# An antibody Fv against a DUF3870 domain-containing protein

The starting design is an antibody Fv that sits on a DUF3870 domain-containing protein through its heavy-chain CDRs, covering a mostly helical surface and a loop between helices. Every structure and binding effect described here is computed, not measured.

Target sequence: MGVTKTVFIAGYARLPQGMAAKHMFESMTITAEIEPKYGVILAADCTLITELGKNFIRQLLRGYSLNDGIEGLIDAVHQSYKGKATSALIAALRDLDHQYHSMHKG

Starting design: VH: QVQLVQSGAEVKKPGASVKVSCKASGYTFTGLLIHWVRQAPGQGLEWMGYILMKFGVTKYNEKFKGKATMTSDTSASTAYMELSSLRSDDTAVYYCARLGGYGRAFDYWGQGTTVTVSS VL: DIVMTQSPSTLSASVGDRVTITCKASQSIYTSFAWYQQKPGKAPKLLISDASSLQSGVPSRFSGSGSGTEFTLTISSLQPDDFATYFCQQSLGGRWTFGQGTKLEIK

The predicted pose of the binder on its target:
């Protein structure tokens, strides 16, 4: 539409860890800056604690088109990230995909 | 605009292998996801799998595990699919394709590579 | 596996006819559904995504409808350029399954 601008979207997941208690949730946010014509992630970040973990997500997502669907990114996480946050990362990626498609009526 | 250009037709004997290439050009992309789809003569389309080129992450349709091996050369923007131990029923047109649009449908197709396996 | 069943397998029609092609999914796929046109010797061409969203450059005589398990492609007034094979496709769950195709022939 007119001037090409980027859009920021975020995927969020909050996974319970047993019986409900105030501090018993594992949460994950993945934020992505999207070029909306091609759905390409220009930049991304996440709430992993270590800089190395954040860099994994940044490198994985940058340049990926959400028009290709989310399963490629999920498979990459499954194959390349071995940690307790894996389930939260995947759930946040699925939510990110949902937010992206919610921008478009279909 | 996005273009997928495939290698040329191949004629092979049973037992041989063949490697088909798919070069992407246009907009994009270190994170390119390339799918492979086959079409046997007079038959429909079958999804074979995909490769996330930058990371070499693959997913195969179970039917083609052991038959197909997908690789990539990110610096050349090229995906490859190798078919091993060819049989006559591997004769088909092999397409590379990419999803586009909001509906996760294949909007970008290579021109197809015809592989003929004959004795 | 989600099986996509097209009907009819072959459809004979005349220029100007209204034609309808049906595709059924073995389980609900919501609107994760597309239609393709393929002419001999050519790659498939995407016509409709998300069950009903017409792709840019596709003539308005093409329309798609449906959700869940049953989907239709309609050509409101058949033109000579429309003789081709038509494929449906589902994309739910990171797997892509195609129908067997419908060949549209001139009567």
């Amino acid at each position: 539409m007119g001037v090409t601008k980027t859009v920021f979207i975020a995927g969020y997941a909050r996974l319970p860890q047993g019986m409900a208690a105030k501090h018993m949730f594992e949460s994950m946010t993945i934020t992505a800056e999207i070029e909306p014509k091609y759905g390409v992630i220009l930049a991304a970040d996440c709430t992993l604690i270590t800089e190395l973990g954040k860099n994994f997500i940044r490198q994985l997502l940058r340049g990926y088109s959400l028009n290709d669907g989310i399963e490629g990114l999920i498979d990459a996480v499954h194959q390349s990230y071995k940690g307790k946050a894996t389930s939260a990362l995947i759930a946040a990626l699925r939510d990110l995909d949902h937010q992206y498609h919610s921008m478009h009526k279909g | 605009q996005v273009q997928l250009v495939q290698s040329g037709a191949e004629v092979k004997k049973p037992g041989a292998s063949v490697k088909v290439s798919c070069k992407a050009s246009g907009y994009t992309f270190t994170g390119l996801l390339i799918h492979w789809v086959r079409q046997a003569p007079g038959q429909g389309l079958e999804w074979m799998g995909y490769i996330l080129m930058k990371f070499g992450v693959t997913k195969y349709n179970e039917k083609f595990k052991g038959k197909a091996t997908m690789t990539s050369d990110t610096s050349a923007s090229t995906a490859y699919m190798e078919l091993s131990s060819l049989r006559s029923d591997d004769t088909a047109v092999y397409y590379c394709a990419r999803l586009g649009g909001y509906g996760r449908a294949f909007d970008y197709w290579g021109q197809g590579t015809t592989v003929t396996v004959s004795s | 596996d989600i099986v996509m069943t097209q009907s009819p397998s072959t459809l004979s029609a005349s220029v100007g006819d209204r034609v309808t092609i049906t595709c059924k999914a073995s389980q609900s796929i919501y609107t994760s559904f597309a239609w393709y046109q393929q002419k001999p010797g050519k790659a498939p061409k995407l016509l409709i995504s998300d069950a009903s969203s017409l792709q840019s450059g596709v003539p308005s005589r093409f329309s798609g409808s449906g959700s869940g398990t049953e989907f239709t492609l309609t050509i409101s007034s058949l033109q000579p350029d429309d003789f081709a094979t038509y494929f449906c496709q589902q994309s739910l769950g990171g797997r892509w399954t195609f129908g067997q195709g419908t060949k549209l022939e001139i009567k």

Numbering runs sequentially along each chain, not by an antibody scheme. In CDR-H1, heavy Y27 lies against target Y38 and V40, and heavy T30 hydrogen-bonds to the backbone of target R62. CDR-H2 rests heavy L52 on target Y64, heavy F55 on target Q59 and L60, and heavy Y50, V57 and T58 along the target helix from E71 to Q79. CDR-H3 makes salt bridges from heavy R98 to target D68 and from heavy R104 to target D97.

Each trial edits the parent sequence, meaning the best design so far.

## Trial 1: heavy G31N

Heavy G31, in CDR-H1, only grazes target loop residues G63 and Y64. Once G31N is made, the predicted interaction is greatly strengthened, and the edit joins the parent sequence. The asparagine packs against those residues and hydrogen-bonds to the backbone of target L60 and R62, though heavy Y102 loses its hydrogen bond to target H104. A short amide probably suits the exposed backbone where the helix ends.

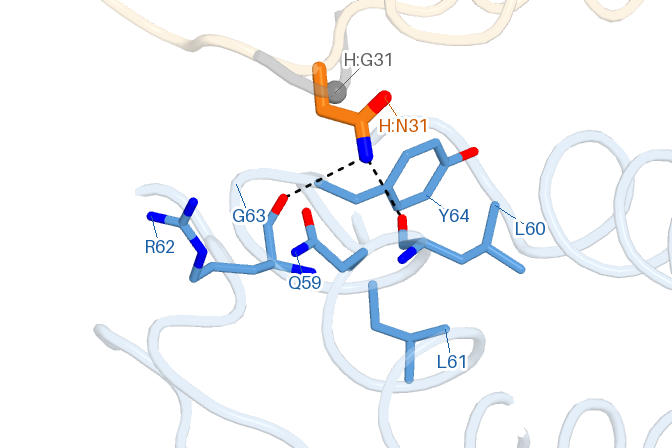
Heavy G31N beside target Q59 through Y64, with the old side chain gray, the new one orange and target residues blue. Dashes in these pictures mark polar contacts in a single prediction; the text follows the consensus of the predictions, so the two can differ.

## Trial 2: heavy L99V

Heavy L99, in CDR-H3, rests against target D68. Built from the parent sequence, the L99V variant is predicted to be the weaker binder and is dropped. Valine still reaches target D68, but heavy F29 leaves target Y38, and the hydrogen bonds from heavy N31 to target R62 and heavy G103 to target N67 disappear. The shorter, β-branched side chain may unsettle the surrounding loops.

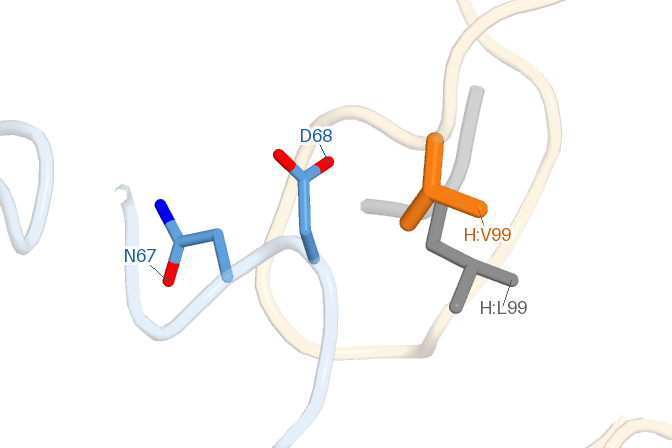
Heavy L99V with target N67 and D68.

## Trial 3: light F33L

Light F33, in CDR-L1, has no consistent contact with the target. With the binder modified through F33L, its predicted affinity holds about steady. Leucine makes no lasting contact either, which probably explains the indifference, and the parent sequence keeps phenylalanine.

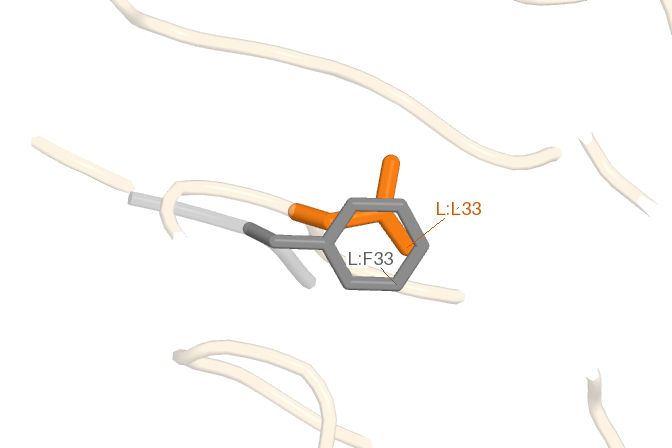
Light F33L, with no target residue close enough to draw.

## Trial 4: heavy R104T

In the parent sequence, heavy R104 of CDR-H3 just brushes target H101. Our model suggests that R104T hinders recognition of the target, so arginine stays. Threonine finds no stable partner. Arginine's reach and charge may matter near target D97, its partner in the starting design, but the faint contact lost here explains little.

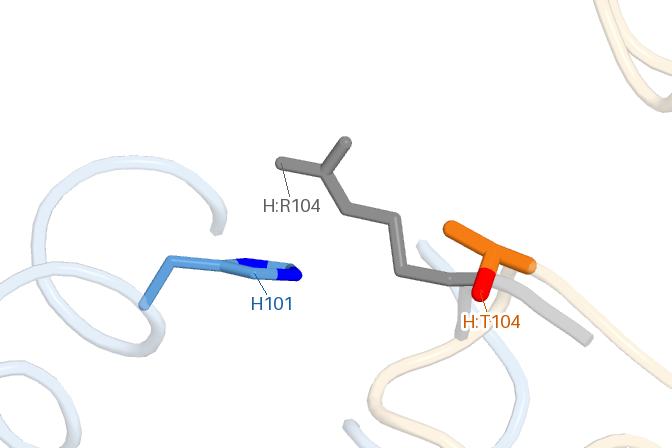
Heavy R104T with target H101.

## Trial 5: heavy N31I

Heavy N31 hydrogen-bonds to the backbone of target L60 and R62 and lies against target G63 and Y64. Once N31I is made, the modelled interaction is severely undermined, and the edit is discarded. Isoleucine keeps the packing and makes a main-chain hydrogen bond to target G63, but its side chain cannot replace the amide's bonds, which is probably the main cost. Heavy K54 and F55 also let go of target Q59, and new contacts from heavy R104 to target G69 and D97 do not compensate.

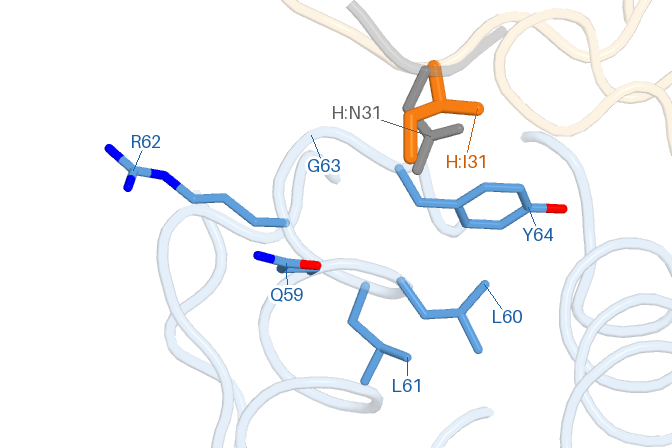
Heavy N31I beside target Q59 through Y64.

## Trial 6: heavy R98Y

Heavy R98, at the base of CDR-H3, forms a salt bridge with target D68. The R98Y variant is expected to bind more weakly than the parent sequence and is set aside. Tyrosine leans on the aspartate without balancing its charge, the likely problem. Heavy N31 also trades its hydrogen bond to target R62 for a main-chain bond to target G63, and heavy G103 loses its bond to target N67.

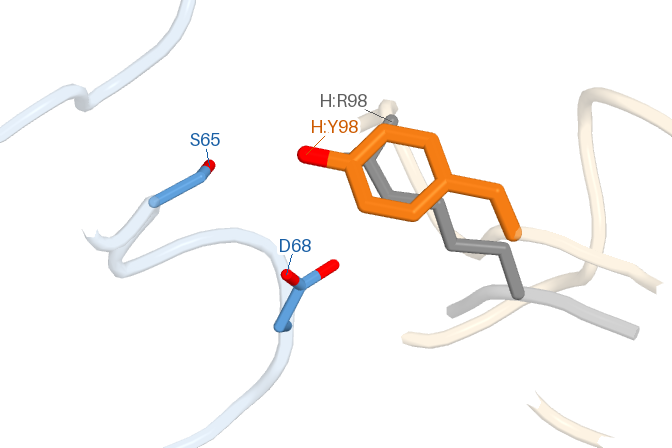
Heavy R98Y with target S65 and D68.

## Trial 7: heavy G100R

Heavy G100, in CDR-H3, makes glancing contact with target N67. When G100R modifies the binder, computed affinity falls, so glycine remains. The arginine engages target N67 no more closely. The main-chain bond to that residue moves from heavy G103 to G101, heavy R104 gains a salt bridge with target E71, and heavy Y102 comes off target Y100 and H104. This suggests a loop rearranging unfavorably around the added side chain.

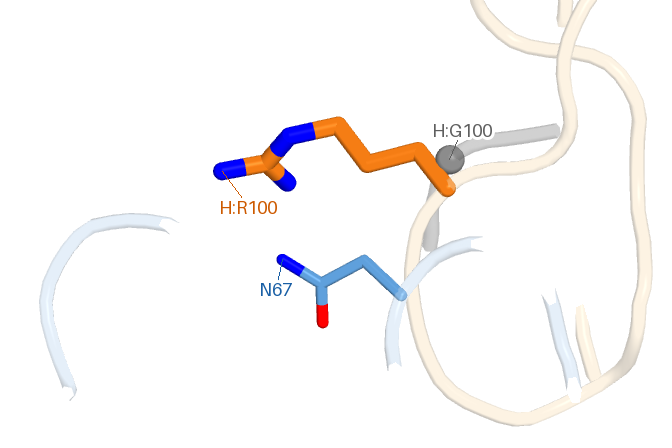
Heavy G100R with target N67.

## Trial 8: light G94N

Light G94, in CDR-L3, sits just within reach of target E71. The model suggests that G94N impairs recognition, and it is not kept. Asparagine packs against target E71, but heavy Y50 loses its hydrogen bond to that residue's backbone. Heavy Y102 also leaves target Y100, and heavy G103 no longer bonds to target N67. The added bulk may nudge the heavy chain out of position.

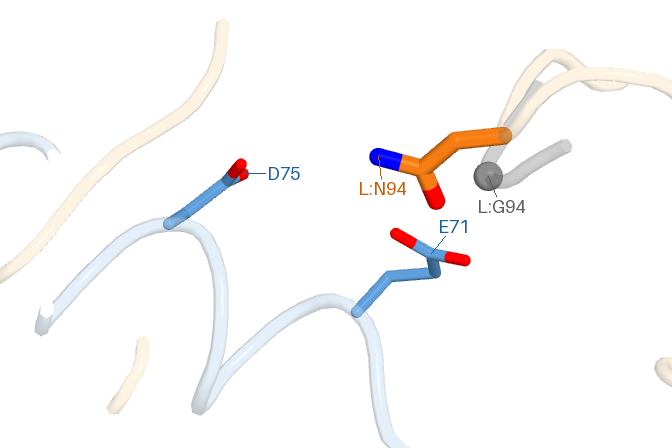
Light G94N with target E71 and D75.

## Trial 9: heavy R98D

This edit reverses the charge of heavy R98, the salt-bridge partner of target D68. Once R98D is made, the predicted interaction is weakened, and the parent sequence stands. The Fv adopts a different pose, in which the new aspartate merely skims target Y38. Losing the ion pair, perhaps with repulsion from target D68, is a plausible cause.

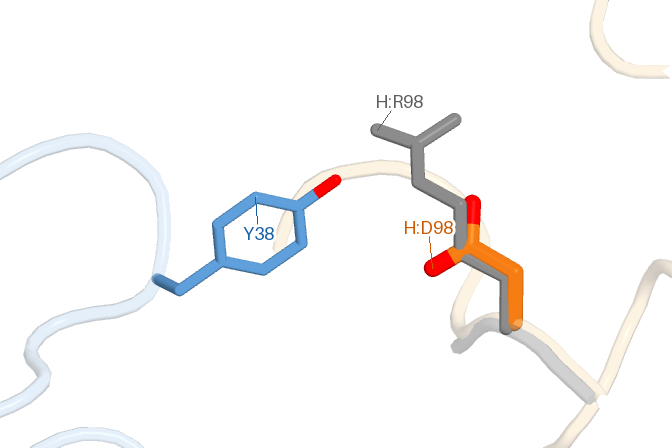
Heavy R98D near target Y38, with the old binder laid onto the new pose.

## Trial 10: light Y30S

Light Y30, in CDR-L1, makes no persistent contact with the target. The Y30S variant is predicted to be the stronger binder and becomes the parent sequence. Serine does not engage the target either, so the contacts do not explain the gain.

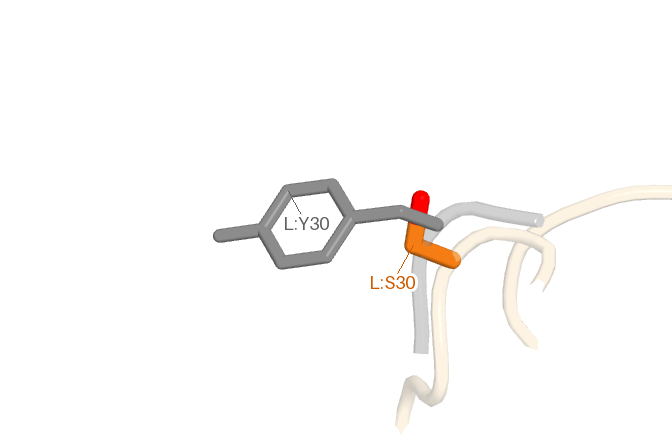
Light Y30S, with no target residue near enough to show.

## Trial 11: heavy N31G

Heavy N31 still bonds to the backbone of target L60 and R62 and covers target G63 and Y64. With N31G restoring the starting residue, predicted affinity falls, so asparagine is retained. Glycine has only marginal contact with target G63, Y64 and D68, consistent with the asparagine side chain providing the grip here.

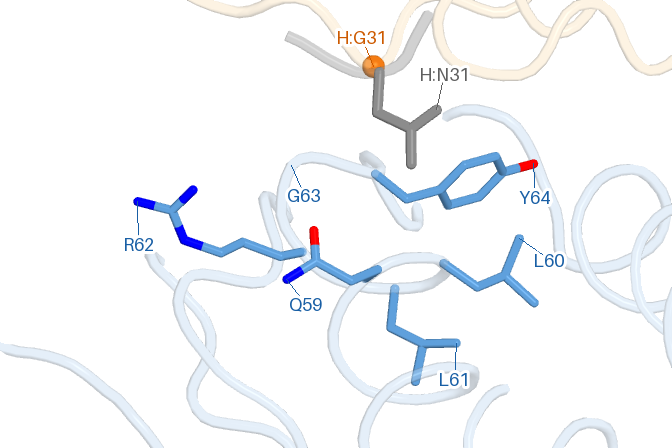
Heavy N31G beside target Q59 through Y64.

## Trial 12: heavy R98Y

In the parent sequence, now carrying light S30, heavy R98 both packs and pairs with target D68. Our model suggests that R98Y greatly hinders recognition, and arginine again stays. Tyrosine packs against target D68 and this time hydrogen-bonds to it, apparently a poor substitute for a charge. Heavy N31 and K54 lose their bonds to the target R62 backbone, and heavy Y27 leaves target Y38. New contacts from heavy N31 to target G63 and heavy Y50 to target E71 do not make up the difference.

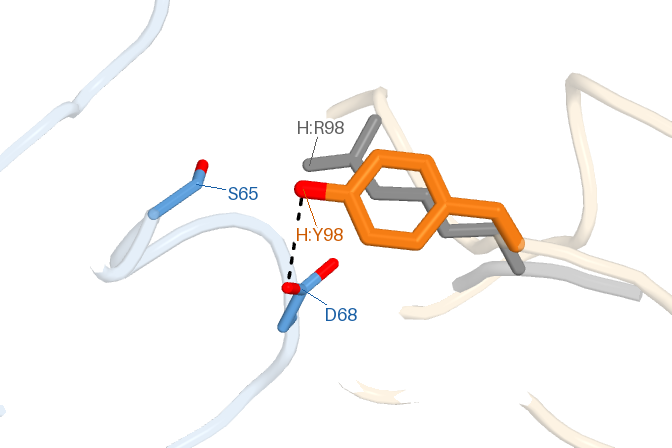
Heavy R98Y with target S65 and D68.

## Trial 13: heavy D107L

Heavy D107, near the end of CDR-H3, has no regular partner on the target. Once D107L is made, the computed interaction is strengthened, and the edit is carried forward. Leucine also stays off the target, and heavy K54 loses its bond to the target R62 backbone, so the contacts offer no explanation. An indirect effect on the loop's base is possible.

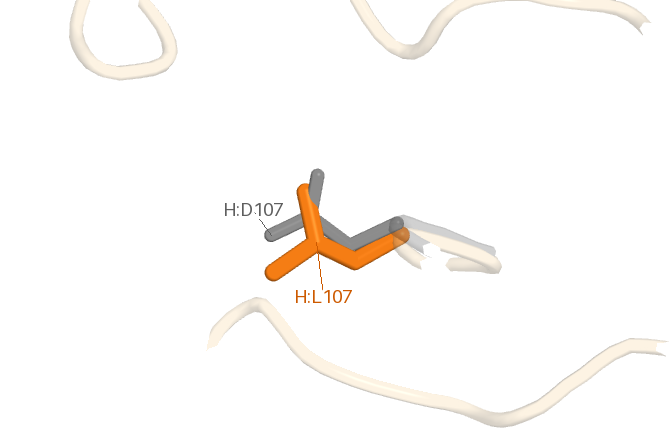
Heavy D107L, with no target residue close enough to draw.

## Trial 14: heavy Y102D

Heavy Y102, in the middle of CDR-H3, lies against target H104. The Y102D variant is predicted to bind about as well as the parent sequence, which keeps tyrosine. Aspartate only grazes target H101, suggesting that the ring's packing contributes little.

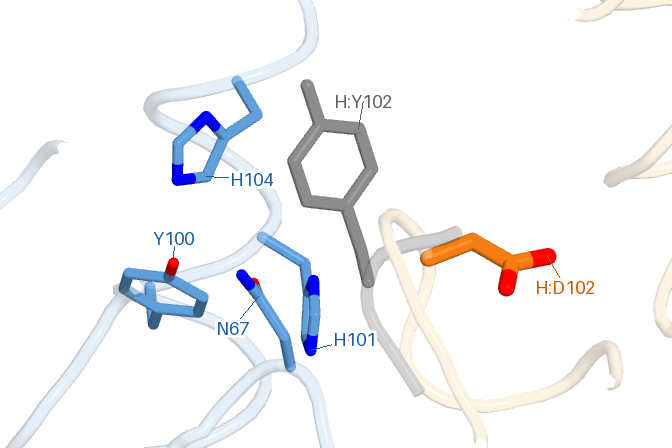
Heavy Y102D with target N67, Y100, H101 and H104.

## Trial 15: heavy L32F

Heavy L32, in CDR-H1, has only slight contact with target D68. When the binder is modified through L32F, predicted affinity falls sharply, and the edit is rejected. The variant cannot be placed reliably on the target, so its contacts are unknown. The larger ring might disturb the packing beneath CDR-H1, but that is conjecture.

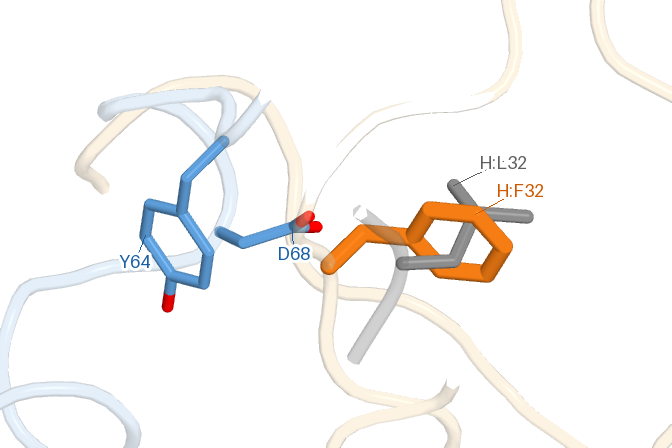
Heavy L32F near target Y64 and D68, with the variant laid onto the earlier design's pose.

## Trial 16: heavy N31W

Heavy N31 holds the backbone of target L60 and R62 while resting on target G63 and Y64. The model suggests that N31W hinders recognition, so the parent sequence is unchanged. Tryptophan preserves the packing and a hydrogen bond to target R62 but not to L60, and heavy L33 comes away from target G72. As with isoleucine, bulk seems unable to replace the amide's fit to the backbone.

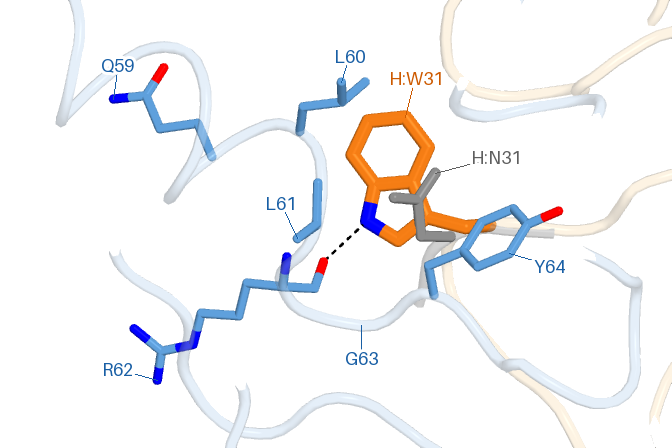
Heavy N31W beside target Q59 through Y64.

## Heavy G31N, light Y30S and heavy D107L together

The best design of the series carries these three edits. Its interface is confidently modelled, and it is predicted to bind far better than the start.

Final design: VH: QVQLVQSGAEVKKPGASVKVSCKASGYTFTNLLIHWVRQAPGQGLEWMGYILMKFGVTKYNEKFKGKATMTSDTSASTAYMELSSLRSDDTAVYYCARLGGYGRAFLYWGQGTTVTVSS VL: DIVMTQSPSTLSASVGDRVTITCKASQSISTSFAWYQQKPGKAPKLLISDASSLQSGVPSRFSGSGSGTEFTLTISSLQPDDFATYFCQQSLGGRWTFGQGTKLEIK

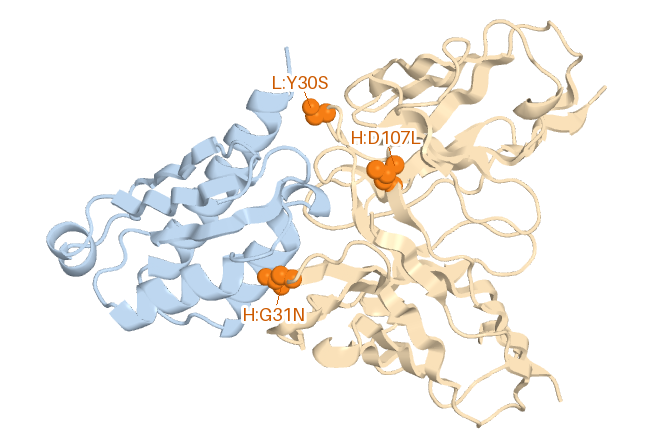
The whole final complex, with the target pale blue, the binder pale orange and side chains that differ from the start as orange spheres.

## What this target wants from a binder

The predictions favor a compact amide at heavy 31, bonding to the backbone of target L60 and R62, and a positive arginine at heavy 98, paired with target D68. Around these they prefer leucine at heavy 32 and 99, arginine at heavy 104, and glycine at heavy 100 and light 94.

The modelled interface also includes aromatic heavy Y27 and F29 on target Y38, heavy L33 on target D68 and G72, and a largely hydrophobic CDR-H2 face, though no edit tests these. Away from direct contact, serine at light 30 and leucine at heavy 107 are favored for unclear reasons, while light 33 and heavy 102 tolerate the replacements tried.

The predictions argue against removing the amide at heavy 31, neutralizing or reversing the charge at heavy 98, enlarging heavy 32, or adding side chains at heavy 100 and light 94. A new local contact is no advantage if it costs the neighboring loops their hold on the target.